Student: The target is a fimbrial-type adhesion domain-containing protein from Burkholderia: MGTVSAGDFEGVDTKTTPKDFKIMLKNCPGGMNSIKYQLDPTTPIKDKSNSVITLQAGGATGVGLQLMDNSGSAVPLQEAIPVSDYHGSGGNFTIPLKAAYYQTDSKITGGAANAAVDFTMTYE

The starting binder is a nanobody: QVQLQESGGGLVQPGGSLRLSCAASGSISDDYNLGWYRQPPGKQREWVATIDSVGLLLYADSVKGRFAISRDNAKNTVYLQMNDLKPEDTAVYYCNAWNDDDESWGQGTQVTVSS

Predicted starting complex, target first:
């Protein structure tokens, strides 16, 4: 489980070093016009334009979690996003993403730092 | 290379609960992502849930609100708490650990949901 301390941050609107992760999509169908994914946080969105979500209750405060694409740009939340490598052939696909802790308030209390996101696929 | 072993599978009635464990043979460092996959009878393996190296928890739509993934790095273990189980959840469940350098799979544990 993730944790943060106040000393990990350098001011409001700063973030920790982004960490890579990926979602491995297995056995996707061929013959579709598109395959899309959508990220739906289970906690409130703190800053939708920067894709910063609040952490699960009972832990750290003054910090959120930023979701980013592989380029480091904020990945849209609550919106369907095309799997760019899909061109009609079925198989396995990887969605490369990044996450970082993001300081949202000038005061931070440290503690547990986790956020849950529901991941939905659509096939058209 | 980390070696993984699942446990906690079994036979359970619909609506019941099980907790799966996946023990790692080495230290699960902070840069490992951990996940659960499942293979229903006669079907291909499908993704269930991931806990990334930062603290992000991701769930497939079919299990949202029912399953919870967690990790205990001190015990080198990842868990999948499965609640409100349905016959469709019947599968062999596999844990998976990966980072930039390494990827490992467990051998699987059978979960059967049947009245």
């Amino acid at each position: 489980m993730g944790t943060v301390s106040a000393g990990d941050f350098e001011g409001v609107d700063t973030k920790t070093t982004p960490k890579d992760f990926k979602i491995m999509l297995k056995n996707c169908p061929g013959g579709m016009n598109s395959i899309k994914y959508q990220l739906d946080p289970t906690t409130p969105i703190k800053d939708k334009s920067n894709s910063v979500i609040t952490l699960q209750a009972g832990g750290a405060t003054g910090v959120g979690l930023q979701l980013m694409d592989n380029s480091g740009s904020a990945v849209p939340l609550q919106e369907a996003i095309p799997v760019s490598d899909y061109h009609g052939s079925g198989g396995n696909f990887t969605i490369p993403l990044k996450a970082a802790y993001y300081q949202t308030d000038s005061k931070i209390t440290g503690g547990a730092a986790n956020a849950a996101v529901d991941f939905t696929m659509t096939y058209e | 290379q980390v070696q993984l072993q699942e446990s906690g599978g079994g036979l359970v009635q619909p609506g019941g609960s099980l907790r799966l464990s996946c023990a790692a043979s080495g230290s699960i460092s902070d840069d490992y992502n951990l996940g659960w996959y499942r293979q229903p009878p006669g079907k291909q393996r499908e993704w269930v849930a991931t806990i990334d190296s930062v603290g992000l928890l991701l769930y497939a739509d079919s299990v949202k609100g029912r399953f919870a993934i967690s990790r205990d790095n001190a015990k080198n273990t990842v868990y999948l708490q499965m609640n409100d189980l349905k016959p469709e959840d019947t599968a062999v469940y596999y844990c998976n650990a990966w980072n930039d350098d390494d990827e490992s799979w467990g051998q699987g544990t059978q979960v059967t949901v049947s009245s």

Where do they meet?

Tutor: The binder's CDR2 runs alongside the target's Ala115 to Phe119 strand, pairing backbones and resting side chains on nearby hydrophobic residues. CDR3 lies by the target's Lys22 and Met24. Numbering is sequential along each chain, not by an antibody scheme. Every structure and outcome here comes from computational prediction rather than measurement.

Student: In round one, does swapping in N33M, G55H and L56F change the binder's hold?

Tutor: Yes, it is predicted to lose much of its hold, with no reliable pose. Binder Leu56 sits among the target's Phe21, Leu65, Leu67 and Val117, while binder Gly55 pairs backbones with target Ala115. Bulkier replacements may crowd this patch.

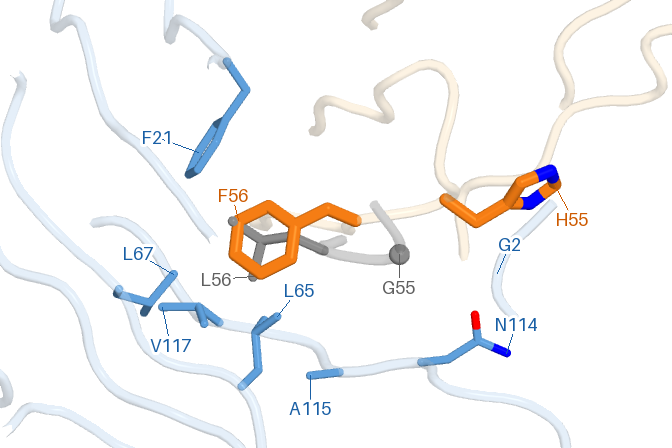
L56F and G55H near target Phe21, Leu67 and Ala115, with old side chains gray, new ones orange and target residues blue. The close-ups each come from a single predicted structure, whose polar contacts are dashed; only those that persist from model to model count as bonds in the text.

Student: What is the expected outcome of L57Y and W98D?

Tutor: Probably much weaker binding, and the model cannot place the binder confidently. Binder Leu57 pairs with the target strand, and Trp98 in CDR3 covers target Lys22 and Met24. Aspartate cannot replace that broad surface, though either mutation could be responsible.

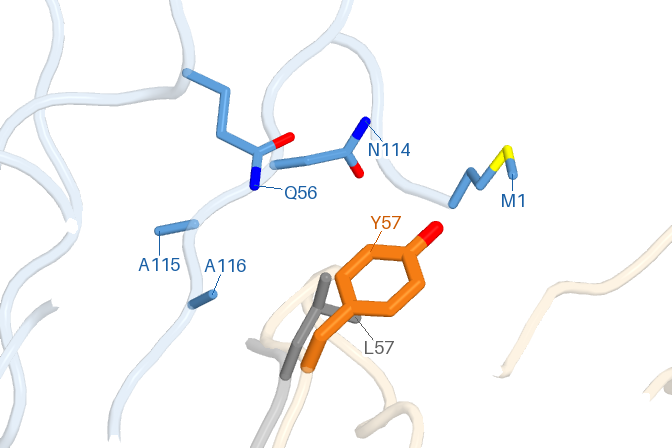
L57Y near target Asn114, Ala115 and Ala116.

Student: How does G55S with L57Y and E103D fare against the running best?

Tutor: It fares better in prediction and becomes the running best. Binder Ser55 hydrogen-bonds to target Met1's backbone. Binder Tyr57 keeps the strand pairing and lies against target Asn114 and Ala116. Where binder Glu103 grazed target Met24, Asp103 forms a salt bridge with target Lys26. Credit is shared, but tyrosine's acceptance here points suspicion at W98D in round two.

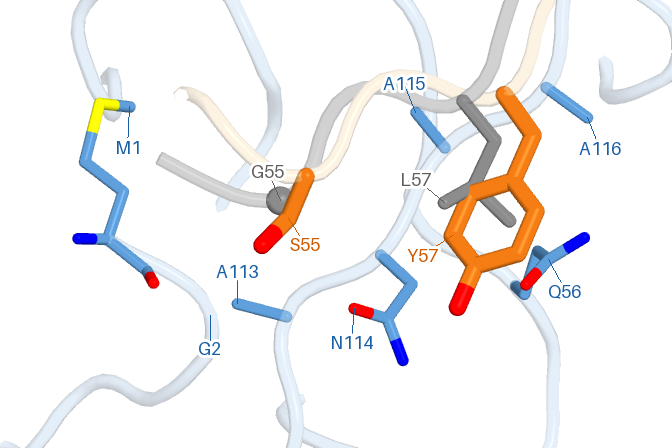
L57Y and G55S near target Met1, Asn114 and Ala116.

Student: Does binding get worse or better with N33D, L56F and Y57L?

Tutor: Much worse, most likely, with no trustworthy pose. Asn33 in CDR1 only brushes target Lys22, and Y57L restores the starting residue. That makes phenylalanine crowding the hydrophobic pocket at binder position 56 a plausible cause.

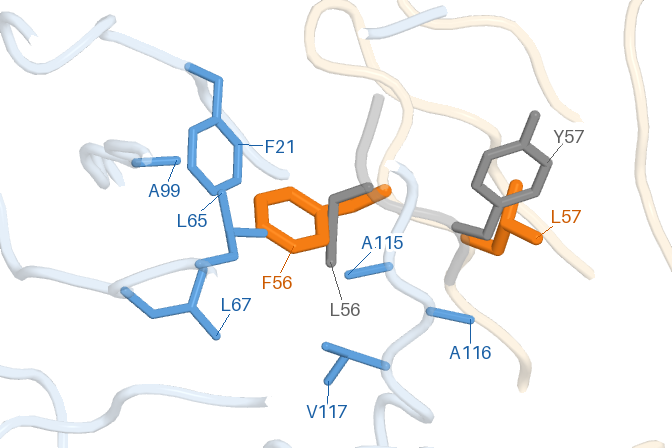
L56F and Y57L near target Phe21, Leu67 and Ala116.

Student: Is N33T with L56V an improvement over the running best?

Tutor: No, it is a predicted step backward. Binder Thr33 skims target Lys22 as asparagine did. Binder Val56 only grazes target Leu67, Ala115 and Val117, which leucine packed against, and loses target Phe21. Valine seems too short to fill the pocket.

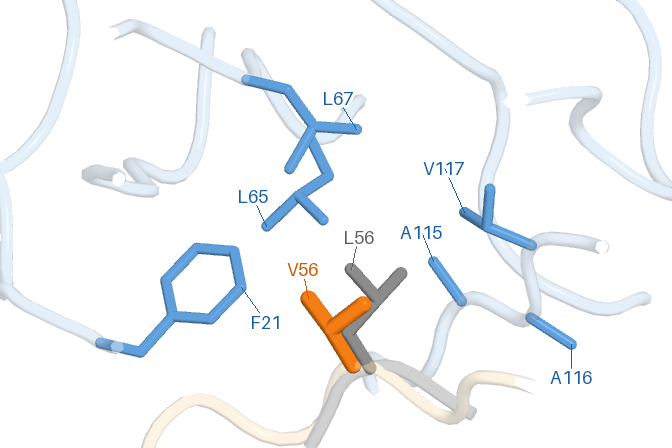
L56V near target Phe21, Leu67 and Val117.

Student: What verdict would you give D52E, S55D and L56V?

Tutor: Strongly unfavourable; predicted binding drops and no dependable pose emerges. Besides shortening binder residue 56, this lengthens residue 52 against target Phe21 and replaces Ser55's hydrogen-bond donor with a negative charge, a poor partner for backbone carbonyls.

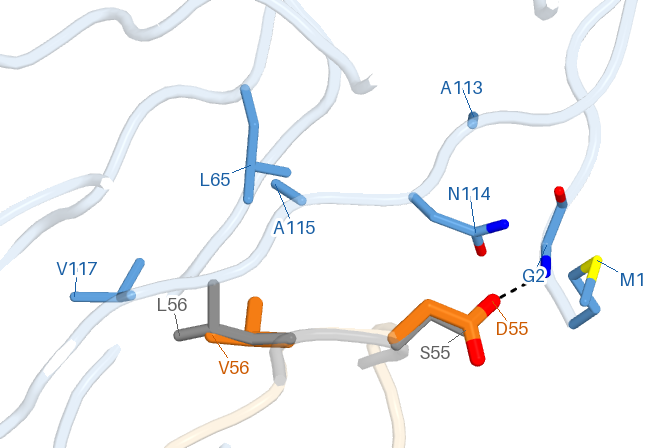
L56V and S55D near target Met1, Ala115 and Val117.

Student: If we swap in V54W, N96W and D100E, does the hold change?

Tutor: Yes, the modelled hold weakens sharply, leaving the pose uncertain. Binder Val54 nestles against target Met1, Phe21 and Ala99, where tryptophan may not fit. The other mutations enlarge a CDR3 residue beside target Lys26 and lengthen the acid paired with target Lys22.

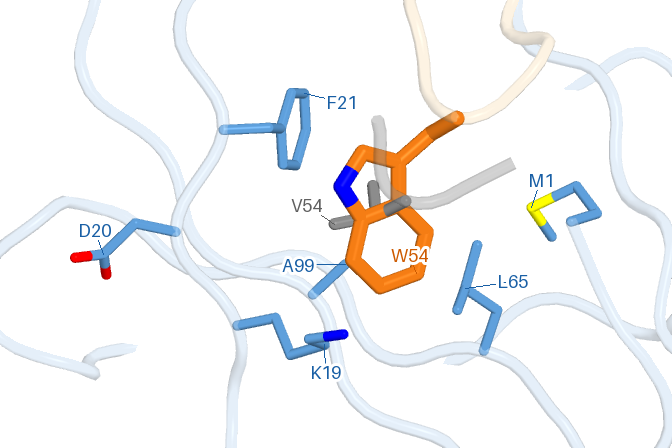
V54W near target Met1, Phe21 and Ala99.

Student: What should we expect from L56I and D103T?

Tutor: Probably greatly diminished binding, without a convincing pose. Isoleucine branches closer to the backbone than leucine, which may spoil its fit in the pocket. Threonine also removes the charge that pairs with target Lys26.

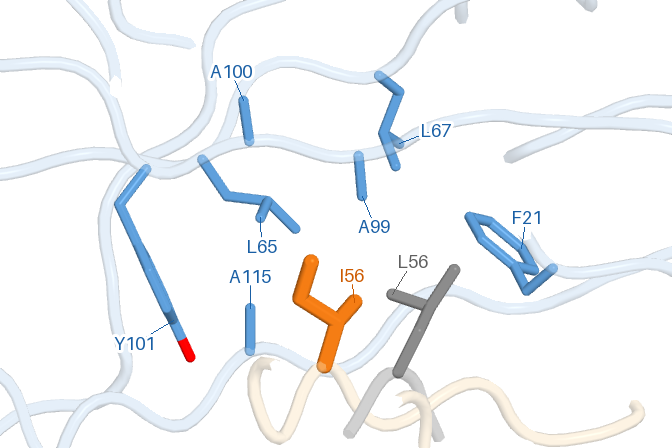
L56I near target Phe21, Leu65 and Leu67.

Student: How does V54Y with L58Y and Y59F compare with the running best?

Tutor: It fares far worse in prediction, finding no settled position. Binder Val54 and Leu58, the latter against target Ile23 and Val117, become large rings that may obstruct strand pairing. Binder Tyr59 bonds through its backbone, so losing its hydroxyl seems less suspect.

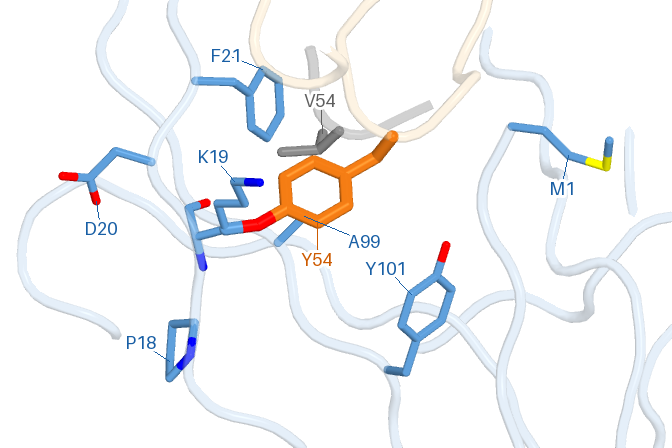
V54Y near target Met1, Phe21 and Ala99.

Student: Is binding worse or better with D30S, L58M and D102E?

Tutor: Better, most likely, so all three carry forward. Binder Met58 keeps target Ile23 and Val117 and also reaches Phe119, plausibly thanks to its flexible chain. Binder Ser30 brushes target Lys19, while position 102 still makes no lasting contact. Binder Ser53 and Ser55 gain hydrogen bonds to target Lys19 and Gly2, respectively. No single mutation can claim the gain.

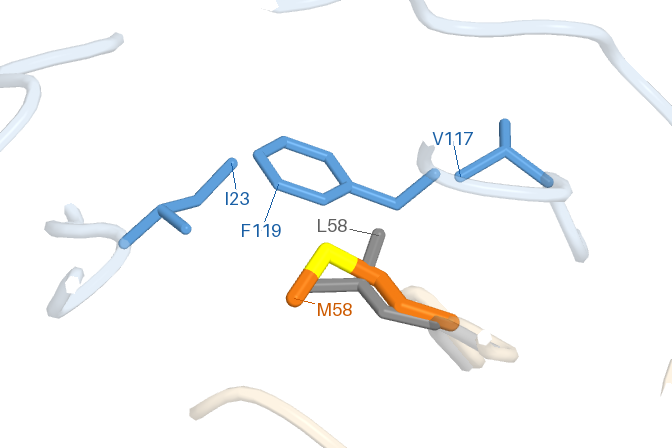
L58M near target Ile23, Val117 and Phe119.

Student: Does L56F with Y59H improve on the running best?

Tutor: No, it is a large predicted step backward, with no credible pose. Histidine could in principle keep binder Tyr59's backbone bonds to target Val117 and Phe119. Phenylalanine at binder position 56 is common to three losing variants, suggesting a pocket too tight for it.

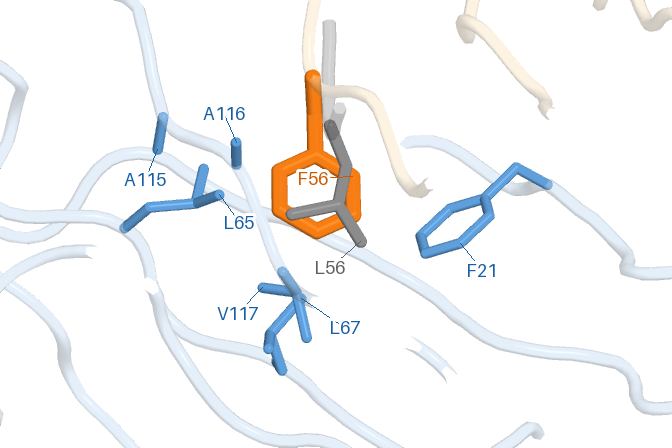
L56F near target Phe21, Leu65 and Leu67.

Student: What is your verdict on S30V, S53R and Y57Q?

Tutor: Very unfavourable; computed binding falls and the placement is unreliable. Binder Ser53 hydrogen-bonds to target Lys19, so arginine there might meet a like charge. Glutamine also offers less packing surface for target Asn114 and Ala116.

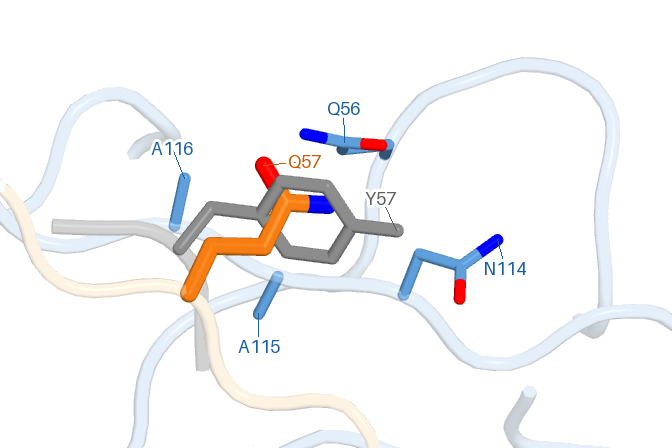
Y57Q near target Asn114, Ala115 and Ala116.

Student: With S53I, S55Y and D100E swapped in, does the binder hold on differently?

Tutor: Yes, it is expected to hold far less well. Binder Ile53 loses touch with the target, and Tyr55 gives up serine's hydrogen bonds to target Met1, Gly2 and Ala115. Binder Val54 and Leu56 shed contacts too. Binder Glu100 retains the salt bridge to target Lys22, so the trouble probably lies in CDR2.

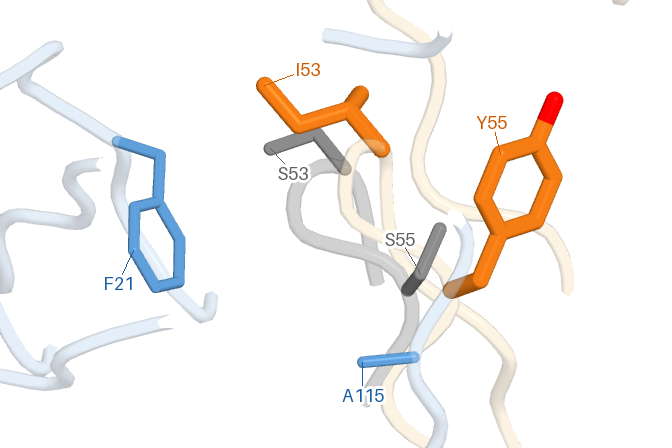
S55Y and S53I near target Phe21 and Ala115, with the old binder laid onto the new pose.

Student: What is the expected outcome of D52Q and S53K?

Tutor: Probably much reduced binding. Binder Gln52 still rests on target Phe21, but Lys53 trades the bond to target Lys19 for a glancing contact with Asp20. Binder Val54 leaves target Met1, Phe21 and Ala99. New polar contacts elsewhere, including binder Lys64 with target Asp118, apparently cannot compensate.

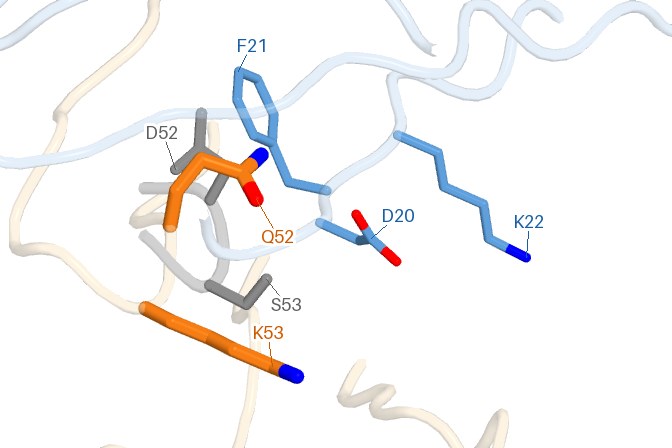
D52Q and S53K near target Asp20, Phe21 and Lys22.

Student: How does D52Y with L56S fare?

Tutor: Far worse, the model predicts, and it offers no firm pose. Small, polar serine would leave the hydrophobic pocket largely empty, while tyrosine adds bulk against target Phe21. Either could matter.

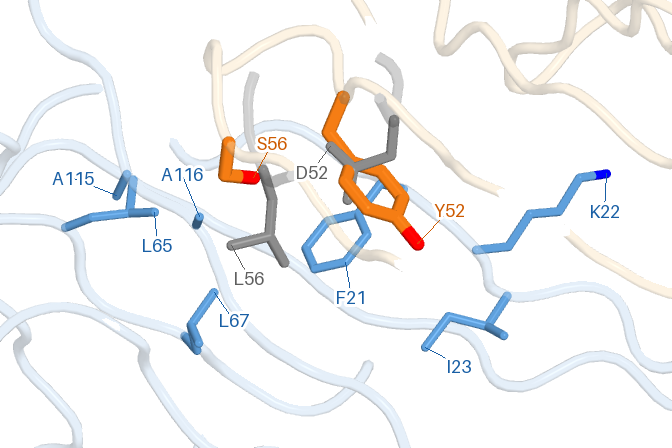
L56S and D52Y near target Phe21, Leu65 and Leu67.

Student: Does binding get worse or better with D52T and Y57L?

Tutor: Better, most likely, making this the running best. Binder Thr52 and Leu57 touch the same target residues as their predecessors, so contacts do not explain the gain. Small, uncharged threonine may suit the face of target Phe21 better than aspartate, but it is never tested alone.

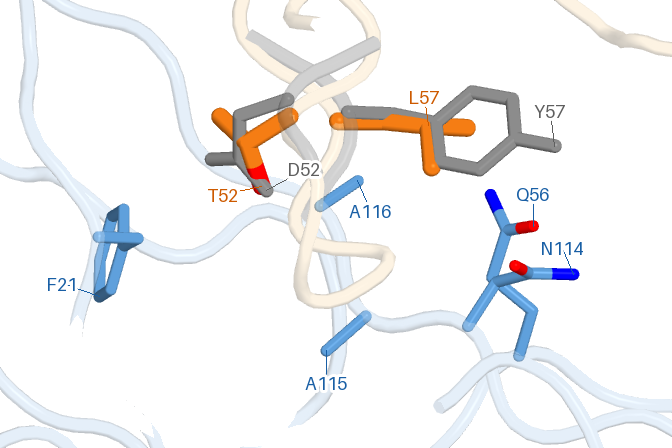
Y57L and D52T near target Phe21, Asn114 and Ala116.

Student: Is L56K with Y59F and W98Y an improvement?

Tutor: No, it is a major predicted setback, with no well-defined pose. Lysine would bury a charge among target Leu65, Leu67 and Val117, which is usually costly. Tyrosine may also cover target Lys22, Met24 and Thr94 less fully than binder Trp98.

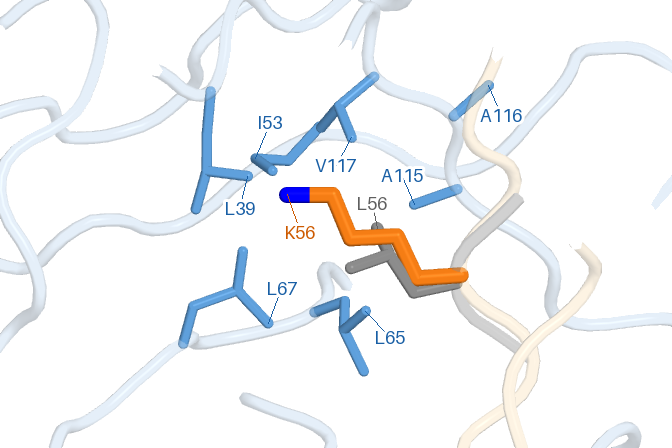
L56K near target Leu65, Leu67 and Val117, with the variant laid onto the earlier design's pose.

Student: What verdict would you give D100H and D103A?

Tutor: Strongly unfavourable; predicted binding goes down. The salt bridges to target Lys22 and Lys26 vanish, and neither replacement keeps a steady contact. Binder Val54 and Leu57 also lose some packing. The two acids appear important together, though their separate shares are unknown.

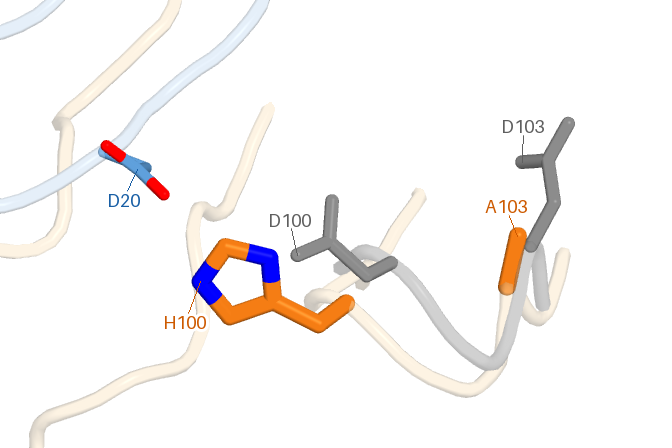
D100H and D103A with target Asp20, the old binder laid onto the new pose.

Student: Which design comes out best overall?

Tutor: The one from round sixteen, with a confidently modelled interface and far better predicted binding than the start. It carries D30S, D52T, G55S, L58M, D102E and E103D, with position 57 back to leucine.

Its sequence is: QVQLQESGGGLVQPGGSLRLSCAASGSISSDYNLGWYRQPPGKQREWVATITSVSLLMYADSVKGRFAISRDNAKNTVYLQMNDLKPEDTAVYYCNAWNDDEDSWGQGTQVTVSS

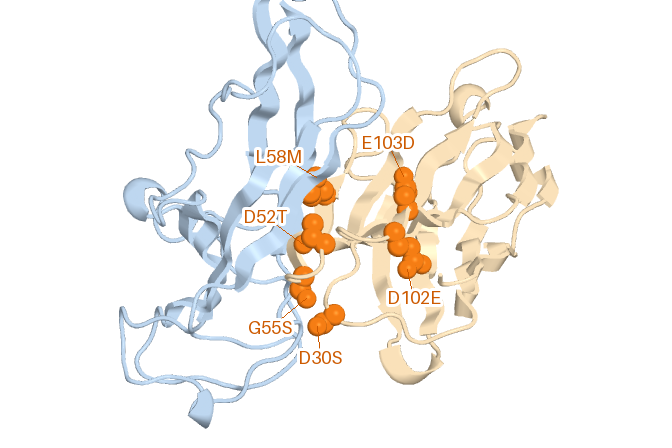
The whole final complex, with the target pale blue, the binder pale orange and side chains that differ from the start as orange spheres.

Student: So what does this target want from a binder?

Tutor: The predictions favour a CDR2 whose backbone at positions 55, 57 and 59 pairs with target Ala115, Val117 and Phe119. Binder Leu56 fills the pocket of target Phe21, Leu65, Leu67 and Val117; every variant replacing it loses, although each carries other mutations too. Around it, they favour compact binder residues: Thr52 and Val54 against target Phe21, and serines at 53 and 55. Position 57 accepts leucine or tyrosine, and methionine at 58 reaches target Phe119. In CDR3, they favour Trp98 over target Lys22 and Met24, with aspartates at 100 and 103 facing target Lys22 and Lys26. They argue against bulky side chains at binder positions 52 to 55, reshaping or charging position 56, and removing those two acids.